Antibody Fv variants against the transglutaminase-activating metalloprotease inhibitor

The target is the transglutaminase-activating metalloprotease inhibitor of Streptomyces mobaraensis: SLYAPSALVLTVGQGDKAASAGVQRAVTLNCMPKPSGTHPDARGACDQLRAASGNFAEITKIKSGTACTKEWNPFVVTAEGVWEGQRVKYEHTFANPCEMKAGKGTVFEF

Starting design, with VH and VL each numbered sequentially: VH: QVQLQQSGPRLVRPSQTLSLTCAISGDSISKGIIFWSWIRQSPSRGLEWLGRTLAYGNVLNDYAVSVKSRITVNPDTSRNQFTLQLNSVTPEDTALYYCARFILSDLYFDIWGQGTLVTVSS VL: QSALTQPASVSGSPGQSITISCTGTSSDDGAYNFVSWYQQHPDKAPKVLLYEVSKRPSGVSSRFSGSKSGNTASLTISGLQAEDQADYHCSSFDGDNYEVFGGGTKLTVL

Predicted starting complex, target first:
Amino acid sequence: SLYAPSALVLTVGQGDKAASAGVQRAVTLNCMPKPSGTHPDARGACDQLRAASGNFAEITKIKSGTACTKEWNPFVVTAEGVWEGQRVKYEHTFANPCEMKAGKGTVFEF
Amino acid sequence: QVQLQQSGPRLVRPSQTLSLTCAISGDSISKGIIFWSWIRQSPSRGLEWLGRTLAYGNVLNDYAVSVKSRITVNPDTSRNQFTLQLNSVTPEDTALYYCARFILSDLYFDIWGQGTLVTVSS
Amino acid sequence: QSALTQPASVSGSPGQSITISCTGTSSDDGAYNFVSWYQQHPDKAPKVLLYEVSKRPSGVSSRFSGSKSGNTASLTISGLQAEDQADYHCSSFDGDNYEVFGGGTKLTVL
């Protein structure tokens, strides 16, 4: 059967921007018809994306008042592919590991 | 310019393993989020996607449900090529086999190999 | 077969416009946002003509255009030329198999 596709490649790398960062890990994540792919918690990741209606900025948003240092040791996450039939190309840079821990959610935990 | 060059035997006996190689020139198998794919074509089934590999940070593979118990796709980053192995073939696996590059951002196959006709026969 | 159905053959005369259909079985509107079309001449590998329904890669003639309505995608070739005689394949994303192809359409230029 054909479905509105929800199929992504997700990456995590150390660096400021995806174009210049050394990619450390990549996973596939499919959410239709069932959660699958190489993501270690595909169901959790798909549930988080569904709850955010595919809005990656809501996933990486760090809550106001999070106690992190202002160290610049950036990590970048990317998502590329499709979500419910719509093209996705998303990139977000966390300033340091503390911010990444607070903002990677389930989607970028791999 | 990117080119895909296929090689491998053209006659395979039933129950044996079909093995094909796709060599990449003008691009790197591991330098991006690019899916390197195998597709076959037969008169009765048309074009049929078989599987793909991504060698970027780590190796990721996806296989079609119809063949996933018998198929392996392996990247070889040192030789800049990838292979197809299809175990336990039957005459229904007789087909023209293509390797192809899949552009993730646009979701299509932009570069195809020349094709290898593989006959499975006793 | 047949998540995607194409007519087995179509024909037209030089200078005319022809349309090849590609009909899916899913009623989900988003299922057909990522239809691609490939041209295949005898003894040659397929070559992409259109992606994402109507987008043309660099180097593809504007005589090739695409559209969709409901569960049907269409390839239109205007100003038909002798070299357009070929097989044409549509494809779409399939969550179980990543890509599915239509059965193909043989175009004869009269």

All structures and binding outcomes here are computed predictions, not laboratory measurements.

1. Q: VH Y56L with VL N33S would impair recognition of the target. True? A: Not true; predicted recognition improves, and this variant becomes the working design. In CDR-H2, Leu56 keeps the tyrosine's contact with target Val23 but not Thr11. VL Ser33 only grazes target Gly85, whose backbone the asparagine hydrogen-bonds. These reduced contacts do not explain the gain.

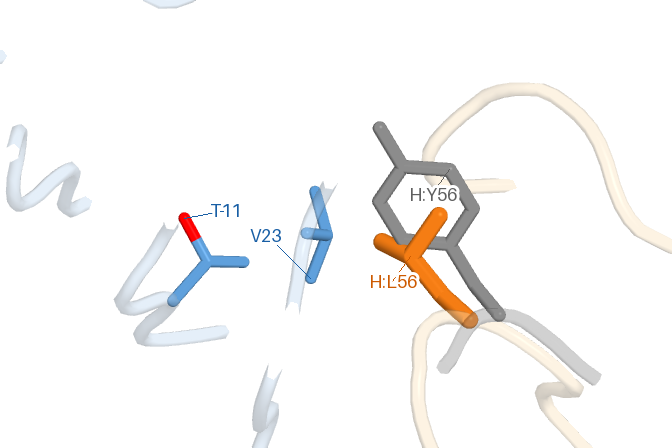
VH Y56L, old side chain gray and new orange, with target Thr11 and Val23 in blue. Each close-up shows one of several predicted models, with close polar atoms joined by dashes; a bond that most other predictions lack is treated as absent in the text.

2. Q: Do VH L60W, VH S105E and VL V100F cost any binding? A: Yes, predicted binding falls, and they are dropped. VH Trp60 keeps the leucine's packing and adds hydrogen bonds to target Thr38 and the Ala26 backbone. VH Glu105 pairs with target Arg87 but nears the like-charged Glu80, while VL Phe100 loses a faint contact with target Leu2. The pose shifts, so bulk or repulsion may outweigh the new bonds.

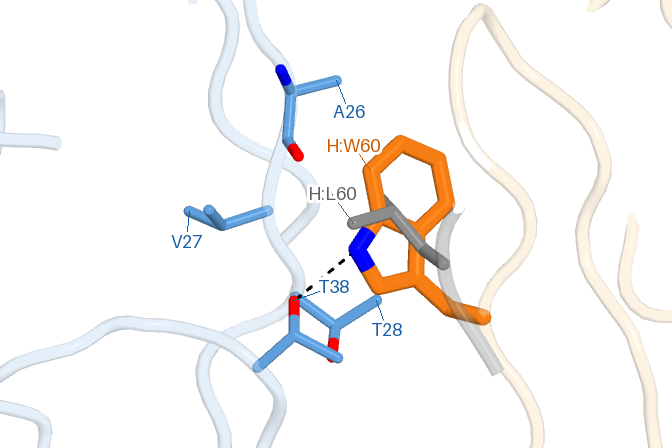
VH L60W with target Ala26, Val27, Thr28 and Thr38.

3. Q: Are VH N58F, VH L104R and VL F34W likely to strengthen binding? A: No, predicted binding is far weaker, and the working design stays. The variant cannot be placed reliably. Possible causes are losing VH Asn58's hydrogen bond to the target Ala26 backbone, putting charge against target Val9, or crowding VL Phe34's site beside target Val82.

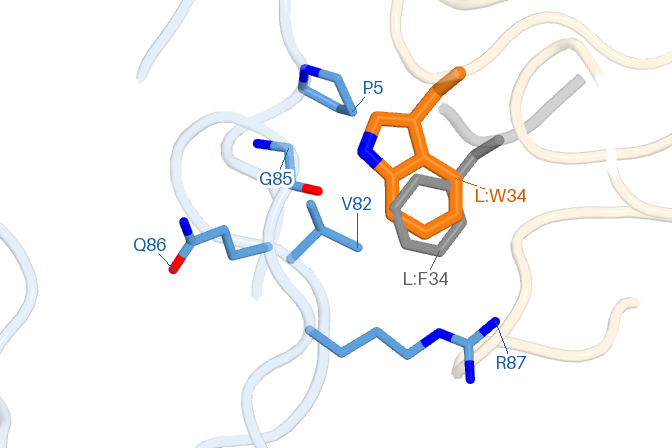
VL F34W with target Pro5, Val82, Gly85, Gln86 and Arg87.

4. Q: What do VH S105R and VL Y32L do to affinity? A: They leave predicted affinity about the same and are not kept. VH Arg105, like the serine, bonds to target Arg87 through its own backbone, which may explain the tolerance. VL Leu32 loses contact with target Leu2, but VL Asp29 gains it.

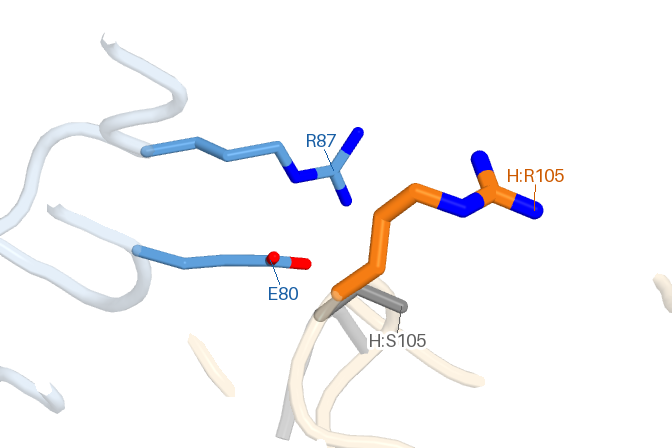
VH S105R with target Glu80 and Arg87.

5. Q: Is the interaction likely to be reinforced by VL A31Y and F93M? A: No, it is predicted to stay much as it is, and neither is retained. VL Met93 covers target Pro5 and Ala7 as the phenylalanine does, suggesting that either hydrophobic side chain serves. VL Tyr31 keeps target Tyr3 and trades Leu2 for Ala4.

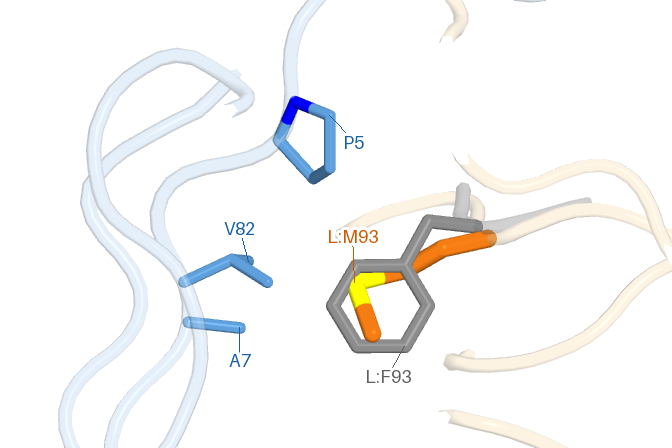
VL F93M with target Pro5, Ala7 and Val82.

6. Q: Would VH L56Y with VL A31G and Y32L strengthen the binder's grip? A: No, the modelled grip weakens, and the variant is set aside. VH Tyr56 regains target Thr11, but both VL replacements give up packing against target Leu2, and Gly31 only brushes target Tyr3 and Pro5. Thinner cover of the target's N-terminus may contribute.

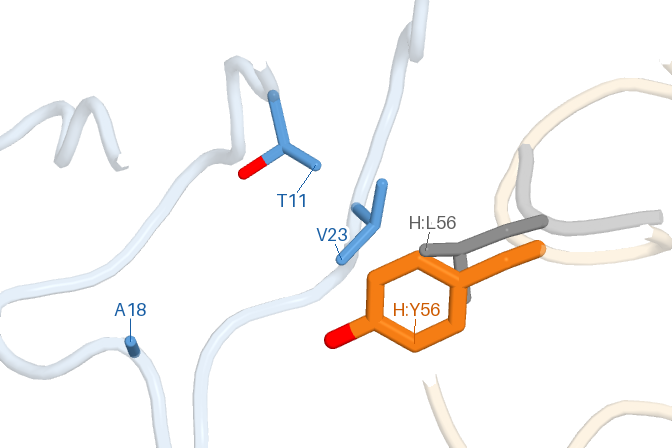
VH L56Y with target Thr11, Ala18 and Val23.

7. Q: VH D106K with VL A31D would impair recognition. True? A: Not true; predicted recognition stays about steady, and the working design is unchanged. Reversing the charge at VH 106 removes a salt bridge to target Arg87, which therefore seems dispensable. VL Asp31 rests on target Ala4 instead of Leu2 and Tyr3, and new contacts from neighboring CDR-L1 residues may compensate.

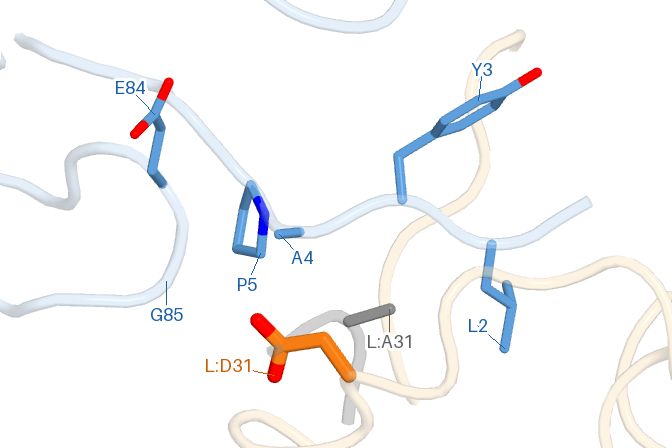
VL A31D with target Leu2, Tyr3, Ala4 and Pro5.

8. Q: Do VH I33M, VL G95V and VL Y98H cost any binding? A: No, computed binding holds, though none is carried forward. VH Met33 adds target Thr11 to the isoleucine's Val9 and Glu80 contacts. Both VL replacements release target Asn30, while Val95 settles against target Tyr3 and Pro33. Gains and losses may cancel.

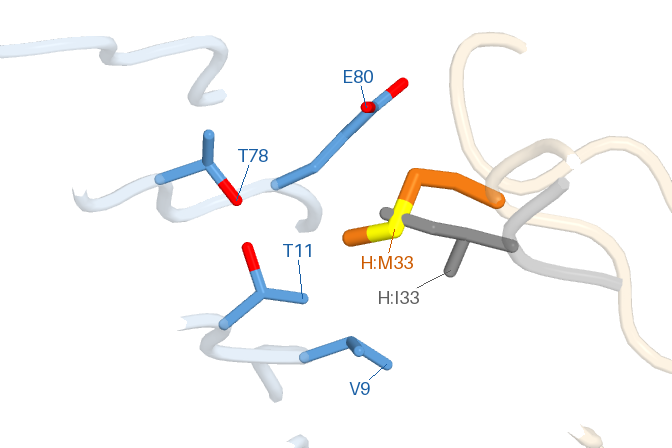
VH I33M with target Val9, Thr11, Thr78 and Glu80.

9. Q: Are VH G57R and S105G likely to strengthen binding? A: No, they are predicted to weaken it greatly and are discarded. No dependable pose emerges. VH Gly57 skims target Val23 and Gln24, where arginine may not fit. Glycine at VH 105 might loosen the backbone that bonds to target Arg87.

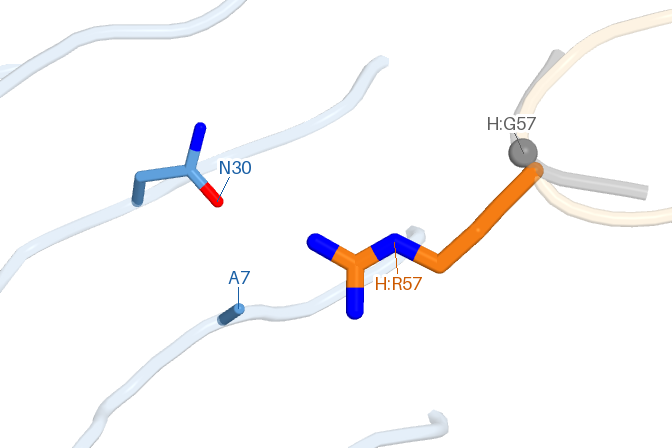
VH G57R with target Ala7 and Asn30, the old binder laid onto the new pose.

10. Q: What do VL D94A and E99W do to affinity? A: They raise predicted affinity, and both enter the working design. In CDR-L3, Ala94 packs against target Leu2, which the aspartate hardly reaches, and a methyl group plausibly suits leucine better than a carboxylate does. VL 99 makes no lasting target contact before or after, so its share is unclear.

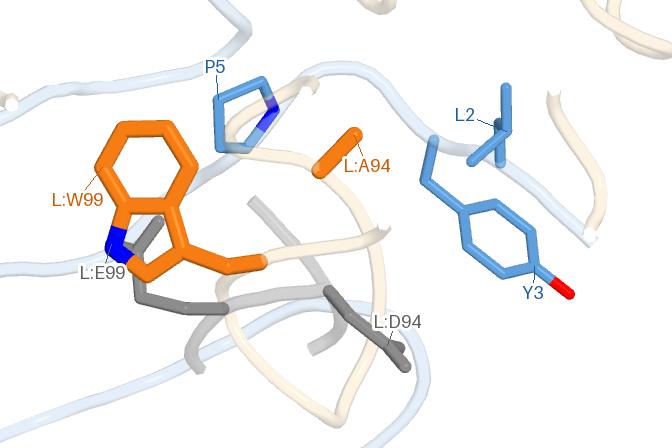
VL D94A and E99W with target Leu2, Tyr3 and Pro5.

11. Q: Is the interaction likely to be reinforced by VL S33H and F34E? A: No, the modelled interaction is undermined, and both are dropped. VL Ser33, which in the working design hydrogen-bonds the target Gly85 backbone, becomes a histidine lying against target Ala4. VL Glu34 keeps target Pro5 but loses Val82, Gly85 and Arg87, and the binder moves. The phenyl ring probably helps seat this patch.

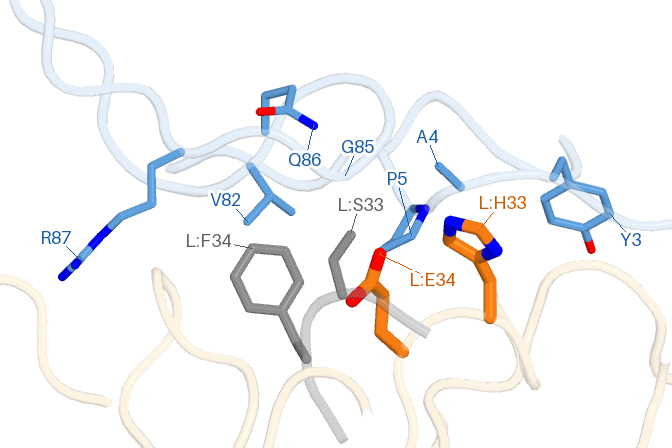
VL S33H and F34E with target Ala4, Pro5, Val82, Gly85 and Arg87.

12. Q: Would VH L60N, VH S105R and VL P57A strengthen the grip? A: Yes, predicted binding is far stronger, and all three join the working design. VH Asn60 packs less widely than leucine but retains target Val27 and Thr38, and it hydrogen-bonds Thr38 and the Ala26 backbone. VH Arg105 keeps the backbone bond to target Arg87, and VL 57 stays off the target. The compact amide is the likeliest contributor, although it is not tested alone.

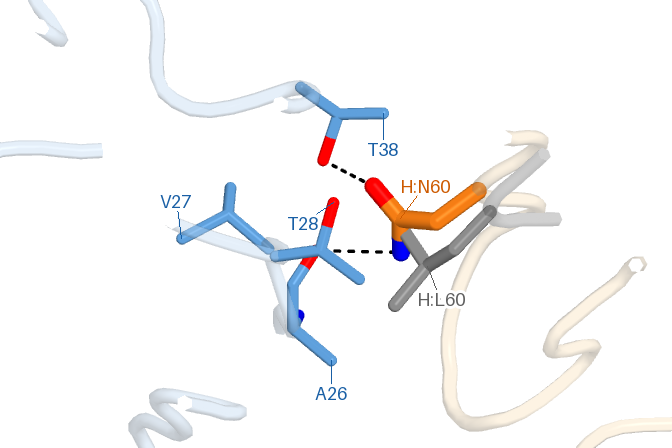
VH L60N with target Ala26, Val27, Thr28 and Thr38.

13. Q: VH L56Y with VH N60L would impair recognition. True? A: True, predicted recognition is impaired, and the working design stands. VH Tyr56 contacts target Val23 just as leucine does. VH Leu60 cannot make the amide's hydrogen bonds to target Ala26 and Thr38, and its broader packing apparently does not make up for them.

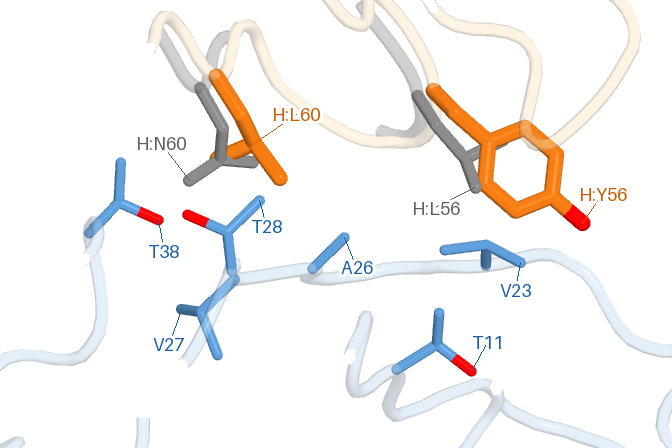
VH L56Y and N60L with target Val23, Ala26, Val27 and Thr38.

14. Q: Do VH N60L and VL W99D cost any binding? A: Yes, much predicted binding is lost, and neither is kept. VH Leu60 forfeits the same hydrogen bonds, the pose changes, and VH Phe35 and Asp62 leave target Thr28. VL Asp99, like the tryptophan, has no stable target contact, so any effect from it is presumably indirect.

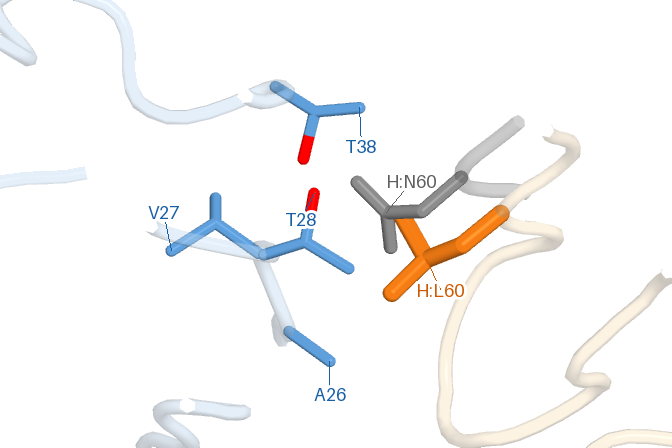
VH N60L with target Ala26, Val27, Thr28 and Thr38.

15. Q: Are VH N60Y and VL S26F likely to strengthen binding? A: No, computed binding drops sharply, and the variant is rejected. VH Tyr60 still bonds to the target Ala26 backbone but no longer to Thr38. Nearby VH Asn58 and Asp62 also lose their hydrogen bonds to the target, perhaps displaced by the ring. VL Phe26 contacts target Leu2, as the serine does.

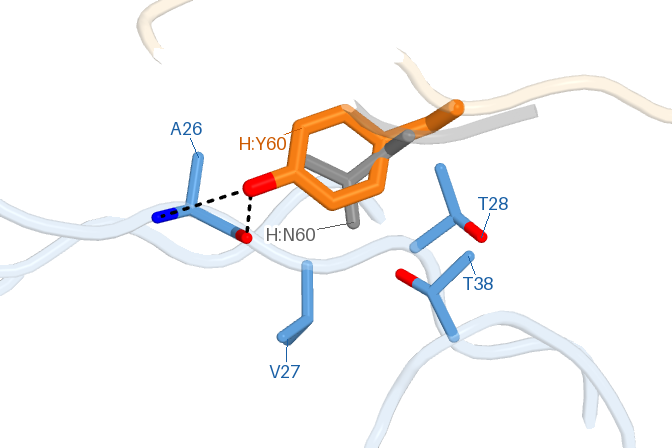
VH N60Y with target Ala26, Val27, Thr28 and Thr38.

16. Q: What do VH G57R, VL S26L and VL D28V do to affinity? A: They greatly reduce predicted affinity and are not retained. In the working design, VL Ser26 lies against target Leu2 and VL Asp28 grazes target Ala4. The new pose is too uncertain to interpret. G57R also appears in variant 9, which casts suspicion on it without isolating it.

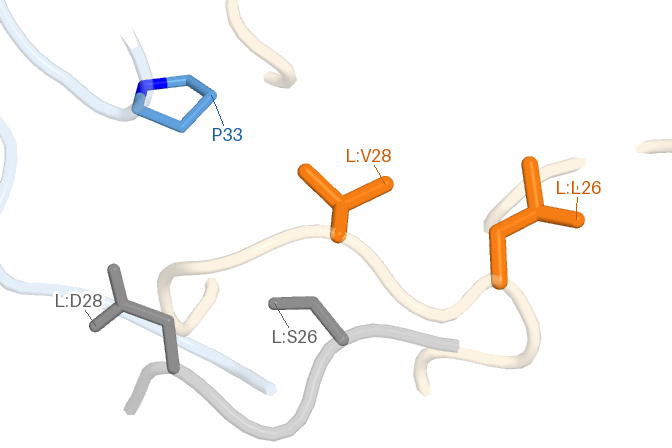
VL S26L and D28V with target Pro33, the old binder laid onto the new pose.

17. Q: Is the interaction likely to be reinforced by VH N60L, VH R105S and VL A31G? A: No, it is predicted to be severely undermined, and the working design stays. VH Leu60 again lacks the bonds to target Ala26 and Thr38, and VL Gly31 gives up packing against target Leu2 and Tyr3. VH Ser105 keeps the backbone bond to target Arg87 and adds contact with Glu80, so the other two replacements seem likelier causes.

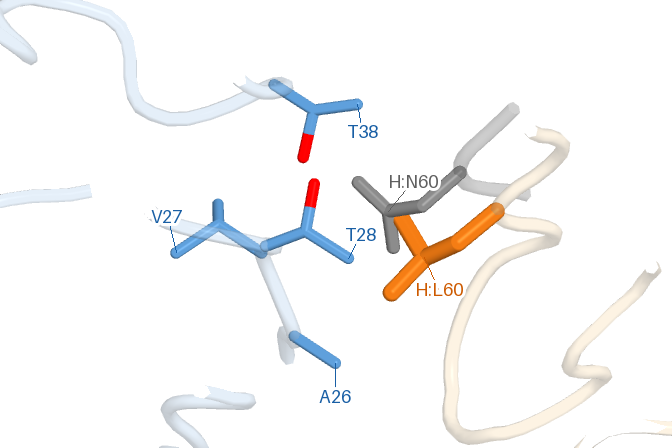
VH N60L with target Ala26, Val27, Thr28 and Thr38.

The best design overall is variant 12, predicted to bind far better than the start. It carries VH Y56L, L60N and S105R, with VL N33S, P57A, D94A and E99W: VH: QVQLQQSGPRLVRPSQTLSLTCAISGDSISKGIIFWSWIRQSPSRGLEWLGRTLALGNVNNDYAVSVKSRITVNPDTSRNQFTLQLNSVTPEDTALYYCARFILRDLYFDIWGQGTLVTVSS VL: QSALTQPASVSGSPGQSITISCTGTSSDDGAYSFVSWYQQHPDKAPKVLLYEVSKRASGVSSRFSGSKSGNTASLTISGLQAEDQADYHCSSFAGDNYWVFGGGTKLTVL

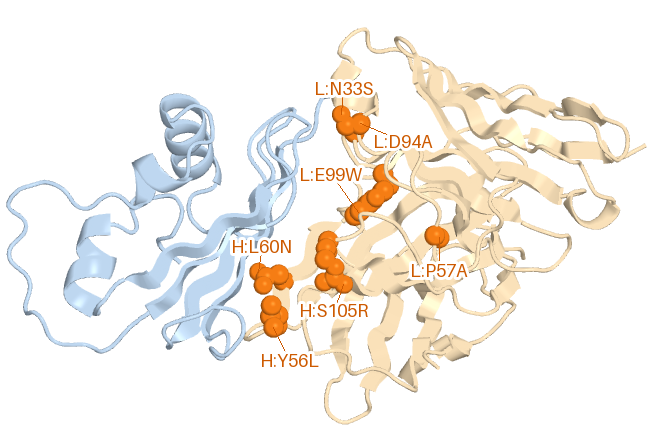
The final complex, target pale blue and binder pale orange, with side chains that differ from the start as orange spheres.

Because every variant combines replacements, the target's preferences at single positions are inferences. Along target Ala26 to Thr28 and at Thr38, the predictions favor compact hydrogen-bonding side chains: VH Asn60, supported by Asn58 and Asp62. Elsewhere they favor nonpolar packing, with VH Leu56 on target Val23, VH Ile33, Phe35 and Leu104 on target Val9, and VL Phe34 and Phe93 around target Pro5 and Val82. Alanines at VL 31 and 94 suit target Leu2. Target Arg87 is held by VL Glu52 and the backbone of VH 105, where serine or arginine serves.

The predictions argue against leucine or large aromatics at VH 60, glutamate at VL 34, arginine at VH 57 and glycine at VL 31.